The site on thermostable hemolysin from Caulobacteraceae posed a mixed chemical problem: a patch of aromatic and aliphatic side chains lay between clusters of arginines. A binder had to cover the greasy surface while accommodating the positive charge around it.

Target sequence: MLEVAMMNDGAHVGSLCFDADRVRRFTSVEPRVISIHQHFRPERERVEAYIQATYAEAFNGRIRAHYPTLMSVQDAGGRIHAAVGFRLASDEPLFLERYLDEPIETVLGMARASVAEIGNLASASAGASLFLFMALARHLHQLGRDHAVATATRQLRRTFGRVGFPTRTLTAADPARLGAEAKDWGGYYARDPEVLAGAIGPALAPLSQLLMTQPPAIDGVRARLHPRLGELS

Starting minibinder, 83 residues: MLQPFFDFEDIFESFKEYFEDAGDDDISVEDFLVRYFGDDLDDEEYRLLLIFLLEVAEDEEDEERREQLLEFLEDFLDELDER

A model of the two together, with the target as the first chain:
């Protein structure tokens, strides 16, 4: 068993438990910590820089990490291997709503409070991404979100299909909707991005099957997340 | 001190050599993987292996070759999903 700490601005808020042998055989990443970073916290700037560097390298882009919450996967040396941002649709307009003619709740036909937007995904490897996806899906599920929405390139959409995430396309992500701001994304739009929606709960099972095989039993008690991470509104 | 992990780029290069040496009718991703790994992996471990190999294959520079390699790898992944 490999136990990975979940941290929120330096406070331990839970753990994820992975199959240690499977992790070691299939990934060069040994995650130690999955951290959640709010605006204005010291470590957040380092995660923003990681995301910006990844987009500059991949797309020659100059984007800003504008999500109120970032999540990172780090090893024992503090190296970031993957990062992502999210926002709750209940709190603010979504970036991807710029590609839509109607608000996200109307397009999806569901309560706005049940939706989260995911963006700014940056990863060094598929292994790091899988840890990140597992942590993010569990976290958003525990926050009471039923659906995630994201803008995803063709390659990322293929990855979602391969891991078994049930998603559907809402629309193409048309750069004309961003006007002059689209240039900040460099070559991103050549990758045929689409706006996707997916149910968060159903995404948990495929990831658990790939990485965790079964939760470890500890004296008849299953491993569980810290109560604060598990609190749903 | 040393922990084994799979070198997916090396495995993918070996798969490409297999692919080049075989005729289209003789290509079997399962036969290659069993030859490469033996019987030491279960179906879920092969699934995970294929997911990572597909990520490496997306970076193949030759578009026609890339799409052919992706097709064979994805066909076997789909077969494993049905087991």
């Amino acid at each position: 068993m490999l136990e990975v700490a979940m941290m929120n601005d330096g406070a331990h808020v839970g753990s994820l438990c992975f199959d240690a042998d499977r992790v070691r055989r299939f990934t060069s990443v040994e995650p130690r910590v999955i951290s959640i970073h709010q605006h204005f916290r010291p470590e957040r700037e380092r995660v923003e820089a990681y995301i910006q560097a990844t987009y500059a390298e991949a797309f020659n882009g100059r984007i800003r990490a504008h999500y109120p919450t970032l999540m990172s996967v780090q090893d024992a040396g503090g190296r970031i291997h993957a990062a992502v941002g999210f926002r709750l649709a209940s709190d603010e307009p979504l970036f991807l709503e710029r590609y839509l003619d109607e608000p996200i709740e109307t397009v999806l036909g569901m309560a706005r409070a049940s939706v989260a937007e995911i963006g700014n995904l940056a990863s060094a490897s598929a292994g790091a991404s899988l840890f990140l996806f597992m942590a993010l899906a569990r976290h958003l599920h525990q926050l009471g979100r039923d659906h995630a929405v994201a803008t995803a390139t063709r390659q990322l959409r293929r990855t979602f299909g391969r891991v078994g995430f049930p998603t559907r396309t809402l629309t193409a992500a048309d750069p004309a909707r961003l006007g002059a701001e689209a240039k900040d994304w460099g070559g991103y739009y050549a990758r045929d991005p689409e706006v996707l929606a997916g149910a968060i709960g159903p995404a948990l099972a495929p990831l658990s099957q790939l990485l965790m095989t079964q939760p470890p039993a500890i004296d008849g008690v299953r491993a569980r997340l810290h109560p604060r991470l598990g609190e749903l509104s | 001190m040393l922990q084994p992990f799979f070198d997916f780029e090396d495995i993918f290069e070996s798969f490409k050599e297999y692919f080049e040496d075989a005729g289209d009718d003789d290509i079997s991703v399962e036969d290659f993987l069993v030859r490469y790994f033996g019987d030491d992996l279960d179906d879920e471990e092969y699934r995970l292996l294929l997911i990572f190999l597909l990520e490496v294959a997306e970076d193949e520079e030759d578009e026609e070759r890339r799409e052919q390699l992706l097709e064979f790898l994805e066909d076997f992944l789909d077969e494993l999903d049905e087991r």

All structures, and all gains or losses in binding, came from computation rather than experiment. Initially, the binder's third helix lay across target Phe26, Leu130, Val163 and Leu210, its fourth helix faced target Arg158 and Arg162, and its N-terminal segment ran beside target Arg25. Each mutant was made from the parent, the best design so far, and replaced it only by ranking higher.

## Mutant 1

Changing leucine 41 to glutamine and glutamate 55 to lysine lowered computed binding. Binder Leu41 had only grazed target Arg25, while binder Glu55 hydrogen-bonded to the backbone of target Ala126. Lysine may have disrupted that bond, but the mutant could not be placed reliably, and neither substitution was tested alone.

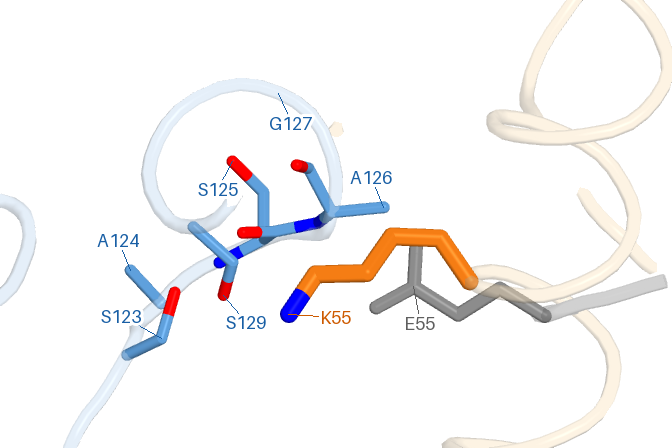
Glutamate 55 (gray) to lysine (orange), overlaid on the parent's pose near target Ala126 and Gly127 (blue). Dashes in these pictures mark polar contacts in a single prediction; a bond that most other predictions lack is treated as absent in the text.

## Mutant 2

With glutamate 45 to aspartate and phenylalanine 52 to isoleucine, the design ranked far higher and became the parent. Both lay in the third helix. The shorter acid switched its salt bridge from target Arg25 to Arg22, while isoleucine retained the ring's contacts with target Phe26, Ala126, Gly127 and Leu130. Binder Arg47 also gained a hydrogen bond to the backbone of target Arg162. Smaller side chains perhaps let the helix seat better.

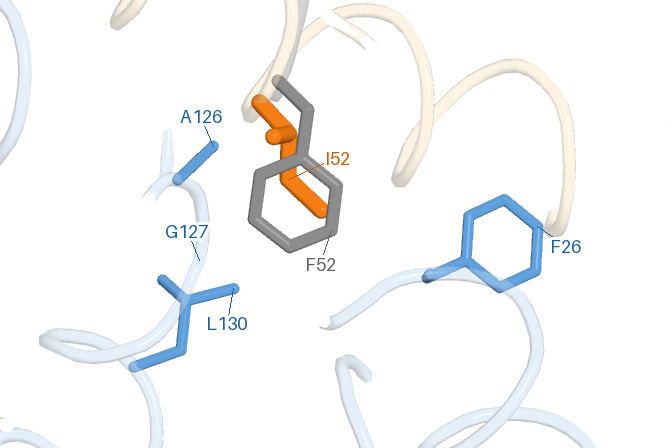
Phenylalanine 52 to isoleucine, beside target Phe26, Ala126, Gly127 and Leu130.

## Mutant 3

Leucine 48 to glutamine, paired with glutamate 58 to arginine, sent computed binding sharply down. No trustworthy pose emerged. Binder Leu48 had rested on target Phe26, Leu210 and Leu211, and binder Glu58 had formed salt bridges with target Arg158 and Arg162. An amide in the hydrophobic patch and a positive charge among arginines were both plausible liabilities.

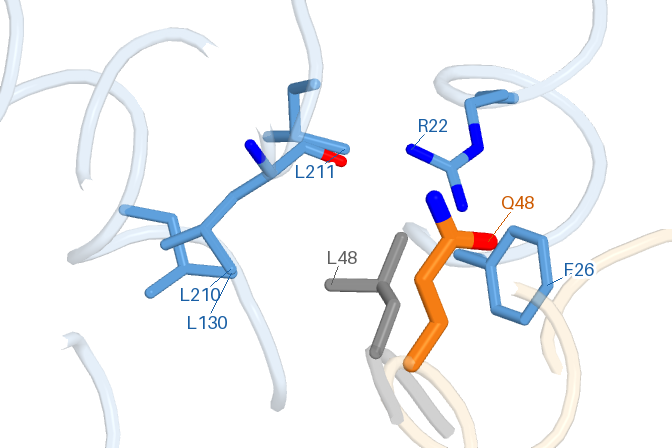
Leucine 48 to glutamine, overlaid on the parent's pose near target Phe26, Leu210 and Leu211.

## Mutant 4

The combination of leucine 48 to phenylalanine and glutamate 74 to aspartate ranked higher and was carried forward. The ring kept leucine's partners and also reached target Arg22 and Thr27, while aspartate preserved the salt bridge to target Arg162. Binder Glu44 gained a hydrogen bond to target Gln209. Fuller coverage of the patch may have helped, although the substitutions were not separated.

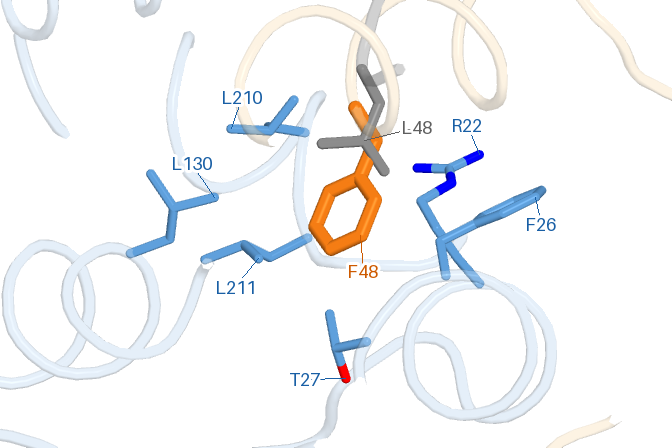
Leucine 48 to phenylalanine, among target Arg22, Phe26, Thr27, Leu210 and Leu211.

## Mutant 5

Together, arginine 47 to tyrosine and leucine 49 to lysine were expected to hurt badly. Binder Arg47 had hydrogen-bonded to the backbone of target Arg162 and Val163, and binder Leu49 had leaned on target Phe26. The mutant's placement was uncertain, but tyrosine probably could not reproduce those bonds, and lysine brought charge to a nonpolar contact.

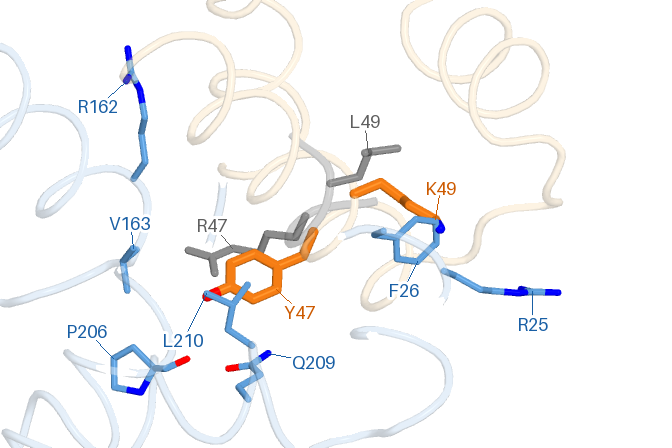
Arginine 47 to tyrosine and leucine 49 to lysine, overlaid on the parent's pose near target Phe26, Arg162 and Val163.

## Mutant 6

Phenylalanine 5 to serine left the ranking about level, so the parent stayed. The ring had lain against target Arg25, whereas serine merely brushed target Arg24. This loop contact apparently contributed little.

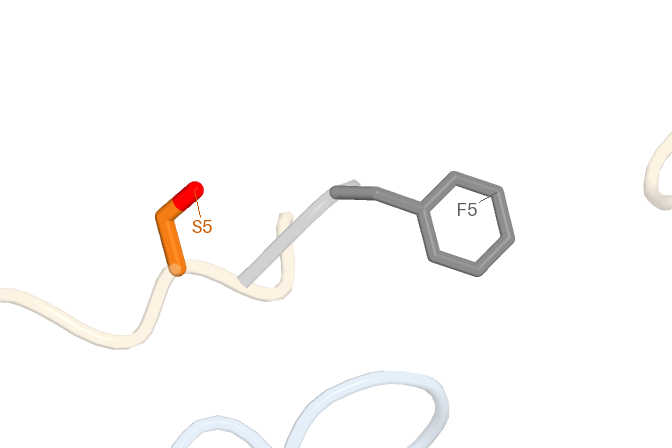
Phenylalanine 5 to serine, with the parent overlaid on the new pose and no target residue close enough to draw.

## Mutant 7

Changing glutamate 44 to valine cut computed binding steeply. The glutamate had both touched and hydrogen-bonded to target Gln209. Valine's side chain cannot make that bond and is less favorable in helices; either might explain why no convincing complex emerged.

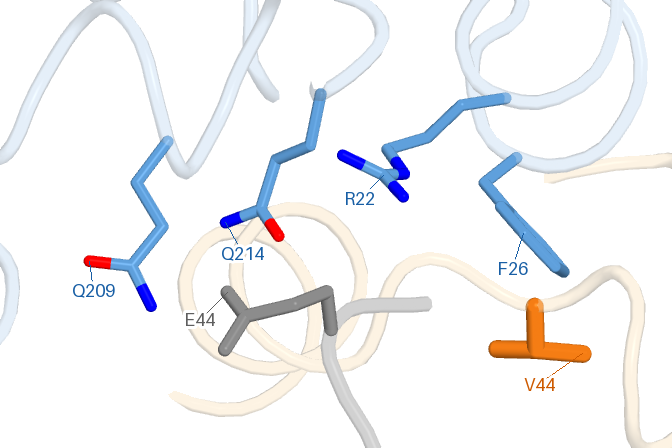
Glutamate 44 to valine, overlaid on the parent's pose near target Arg22 and Gln209.

## Mutant 8

Reverting aspartate 45 to glutamate ranked lower. The longer acid still touched target Phe26 but lost the salt bridge to target Arg22. Because charge was unchanged, this single substitution suggested that the carboxylate's placement mattered.

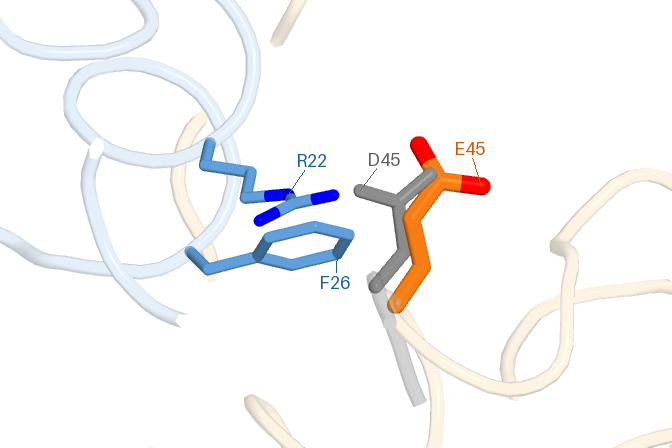
Aspartate 45 to glutamate, beside target Arg22 and Phe26.

## Mutant 9

A mutant carrying leucine 41 to tyrosine and isoleucine 51 to leucine ranked far lower. Binder Leu41 had contacted target Phe26, and binder Ile51 had nestled among target Leu130, Arg162, Val163 and Leu210. Extra bulk or altered branching may have spoiled the fit, but there was no dependable pose to show which.

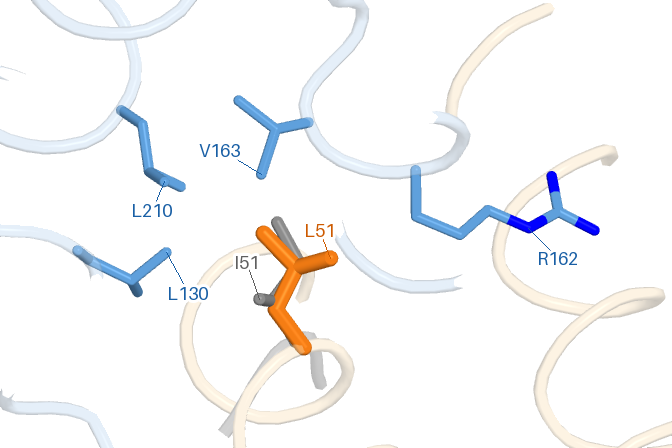
Isoleucine 51 to leucine, with target Leu130, Arg162, Val163 and Leu210.

## Mutant 10

After phenylalanine 6 to valine and glutamate 58 to glutamine, computed binding went down. The ring had covered target Arg25 and Phe26; valine only skimmed target Arg25 and Thr27. Glutamine hydrogen-bonded to the backbone of target Gln155 but gave up the salt bridges to target Arg158 and Arg162. Either loss could have been responsible.

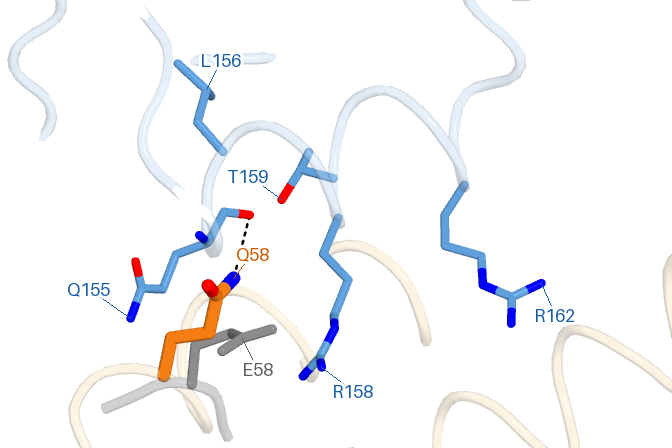
Glutamate 58 to glutamine, near target Gln155, Arg158 and Arg162.

## Mutant 11

Leucine 41 to tyrosine, now with glutamate 58 to lysine, was expected to hurt greatly. The binder could not be positioned with confidence. Lysine would face target Arg158 and Arg162, making repulsion likely, but the tyrosine beside target Phe26 had also appeared in mutant 9 and could share the blame.

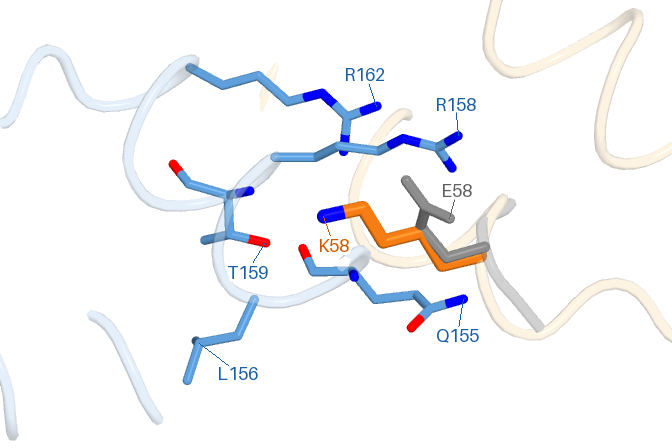
Glutamate 58 to lysine, overlaid on the parent's pose near target Arg158 and Arg162.

## Mutant 12

Changing phenylalanine 8 to proline raised computed binding, giving a new parent. This first-helix position exchanged contact with target Ala126 for target Phe26. Nearby, binder Phe6 regained a backbone hydrogen bond with target Arg25, lost in mutant 4, and binder Phe5 reached target Ser28. Proline's restricted backbone may have steadied the N-terminal segment against the target.

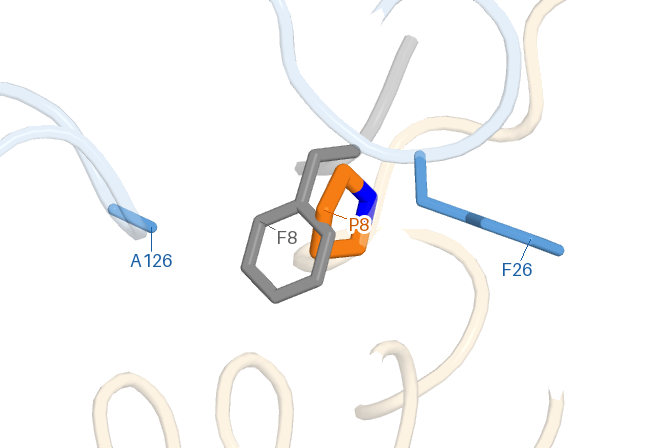
Phenylalanine 8 to proline, with target Phe26 and Ala126.

## Mutant 13

Glutamate 44 to valine plus leucine 54 to glycine ranked far below the parent. Valine lost the hydrogen bond to target Gln209, and glycine scarcely reached target Arg162, where leucine had rested. The binder shifted, taking its Phe37 and Leu41 off target Phe26. Given mutant 7, valine was the likelier cause.

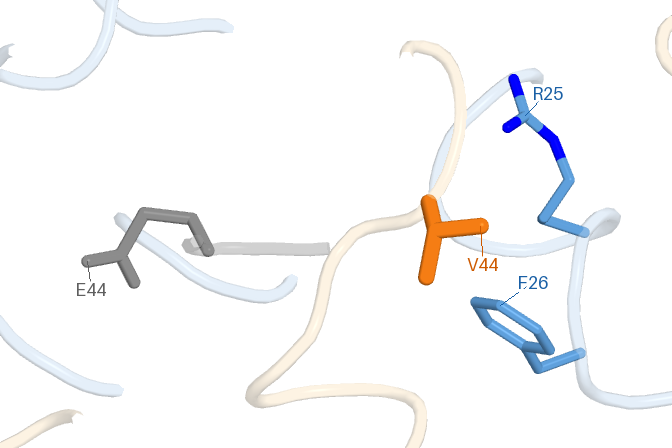
Glutamate 44 to valine, with the parent overlaid on the new pose near target Arg25 and Phe26.

## Mutant 14

On its own in this parent, glutamate 44 to valine again drove computed binding far down. It removed the hydrogen-bonding partner of target Gln209 and left no credible pose. Valine thus sufficed for a large predicted loss without the glycine.

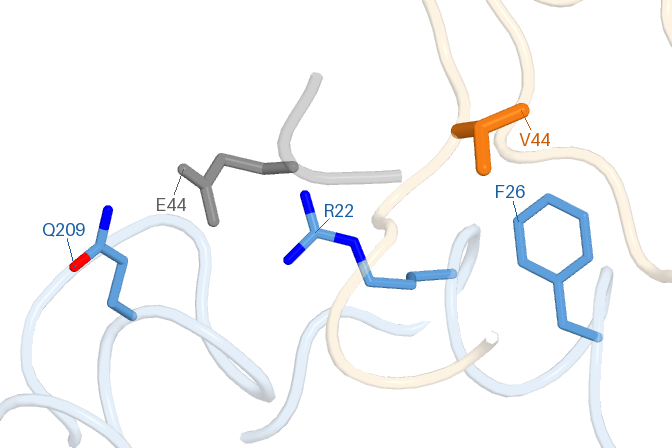
Glutamate 44 to valine, overlaid on the parent's pose near target Arg22, Phe26 and Gln209.

## Mutant 15

Combining phenylalanine 5 to serine with leucine 54 to glycine hardly moved computed binding, and neither was kept. Their respective contacts around target Phe26 to Ser28 and with target Arg162 dwindled. A new salt bridge from binder Asp42 to target Arg22 may have compensated, or the lost contacts were worth little.

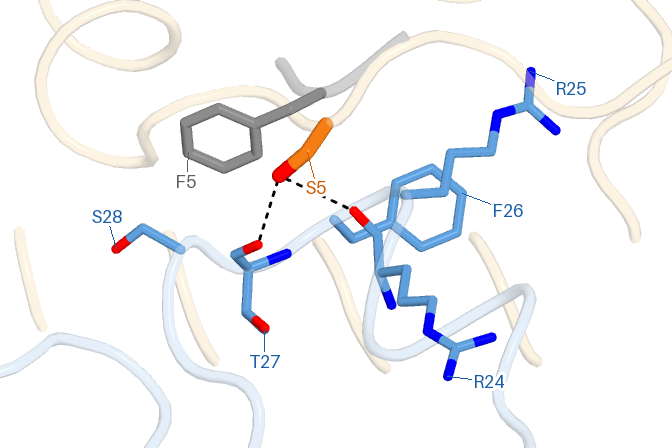
Phenylalanine 5 to serine, alongside target Arg24 through Ser28.

## Mutant 16

Leucine 54 to glycine alone ranked about even with the parent. Contact with target Arg162 became marginal, and binder Arg47 lost its hydrogen bond to that residue's backbone. Leucine appeared dispensable here, again implicating valine in mutant 13.

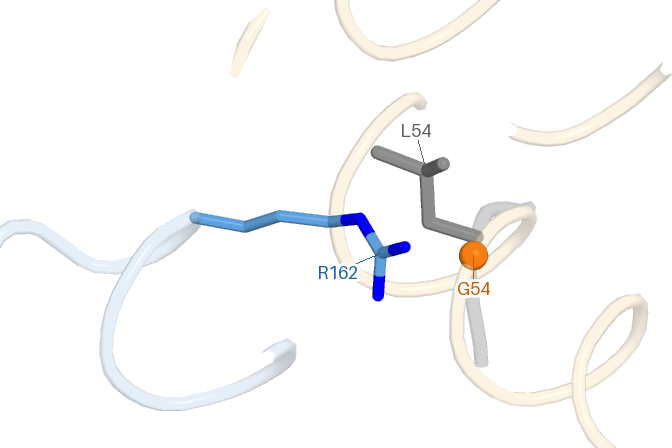
Leucine 54 to glycine, beside target Arg162.

## Mutant 17

Retested singly, phenylalanine 5 to serine was expected neither to help nor to hurt. The ring had spanned target Phe26, Thr27 and Ser28, while serine made no persistent contact. Even broad contact from this loop position seemed to add little.

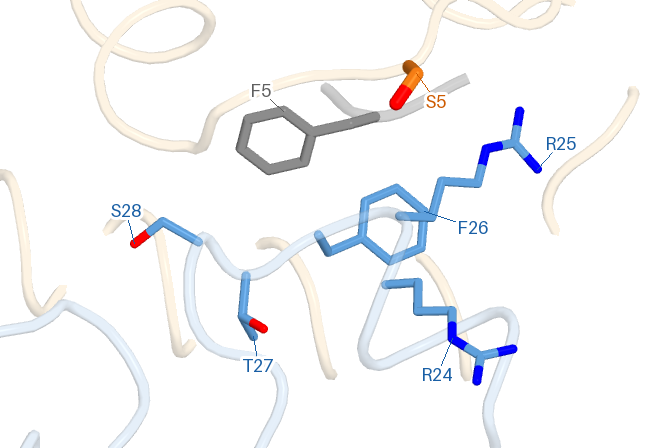
Phenylalanine 5 to serine, near target Phe26, Thr27 and Ser28.

## Mutant 18

With leucine 54 to tyrosine and leucine 77 to lysine, computed binding fell heavily. Both positions touched target Arg162 before and after, and the losses elsewhere matched those tolerated in mutant 16, so contacts did not explain the drop. Repulsion from the fourth-helix lysine or crowding by tyrosine remained possible.

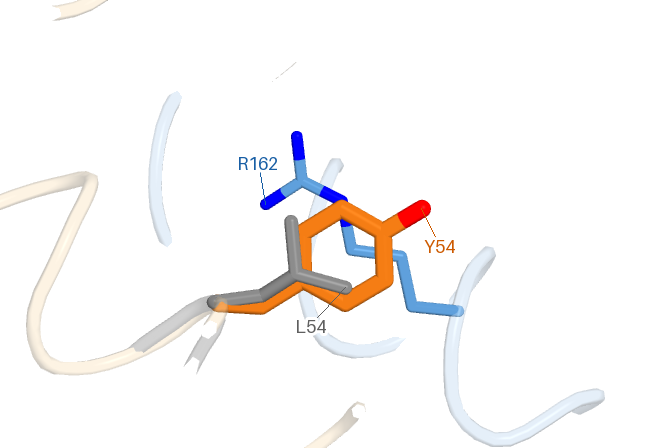
Leucine 54 to tyrosine, beside target Arg162.

## What the predictions favored

The best design was mutant 12, which ranked far above the start and had a confidently predicted interface. It carried phenylalanine 8 to proline, glutamate 45 to aspartate, leucine 48 to phenylalanine, phenylalanine 52 to isoleucine and glutamate 74 to aspartate.

Final sequence: MLQPFFDPEDIFESFKEYFEDAGDDDISVEDFLVRYFGDDLDDEDYRFLLIILLEVAEDEEDEERREQLLEFLDDFLDELDER

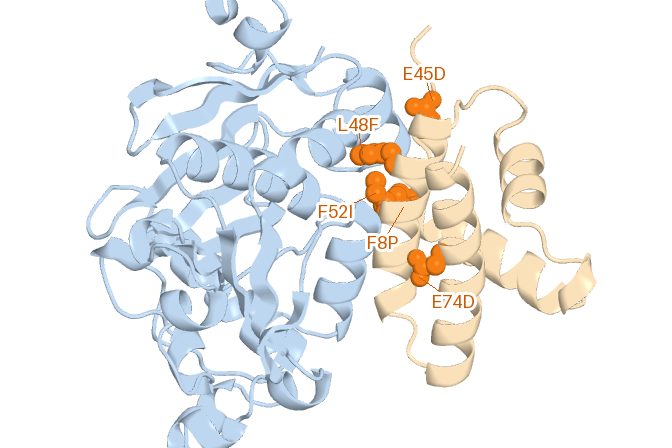
The final complex, with the target pale blue, the binder pale orange and side chains changed from the start as orange spheres.

The predictions favored a hydrophobic helical face, binder Phe48, Leu49, Ile51 and Ile52, over target Phe26, Ala126, Leu130, Val163 and Leu210, with binder Phe6 and Leu41 alongside. Around it, they favored well-placed acids: binder Glu44 at target Gln209, binder Asp45 at target Arg22, and binder Glu58 and Asp74 at the target's Arg158 and Arg162 cluster. Single substitutions supported binder Glu44, Asp45 and Pro8 most directly; the other preferences were inferred from pairs.

Binder positions 5 and 54 tolerated small residues. The clearest things to avoid were valine at 44 and the longer acid at 45. Paired substitutions also argued against tyrosine at 41, polar side chains on the hydrophobic face, and new positive charge facing target Arg158 and Arg162.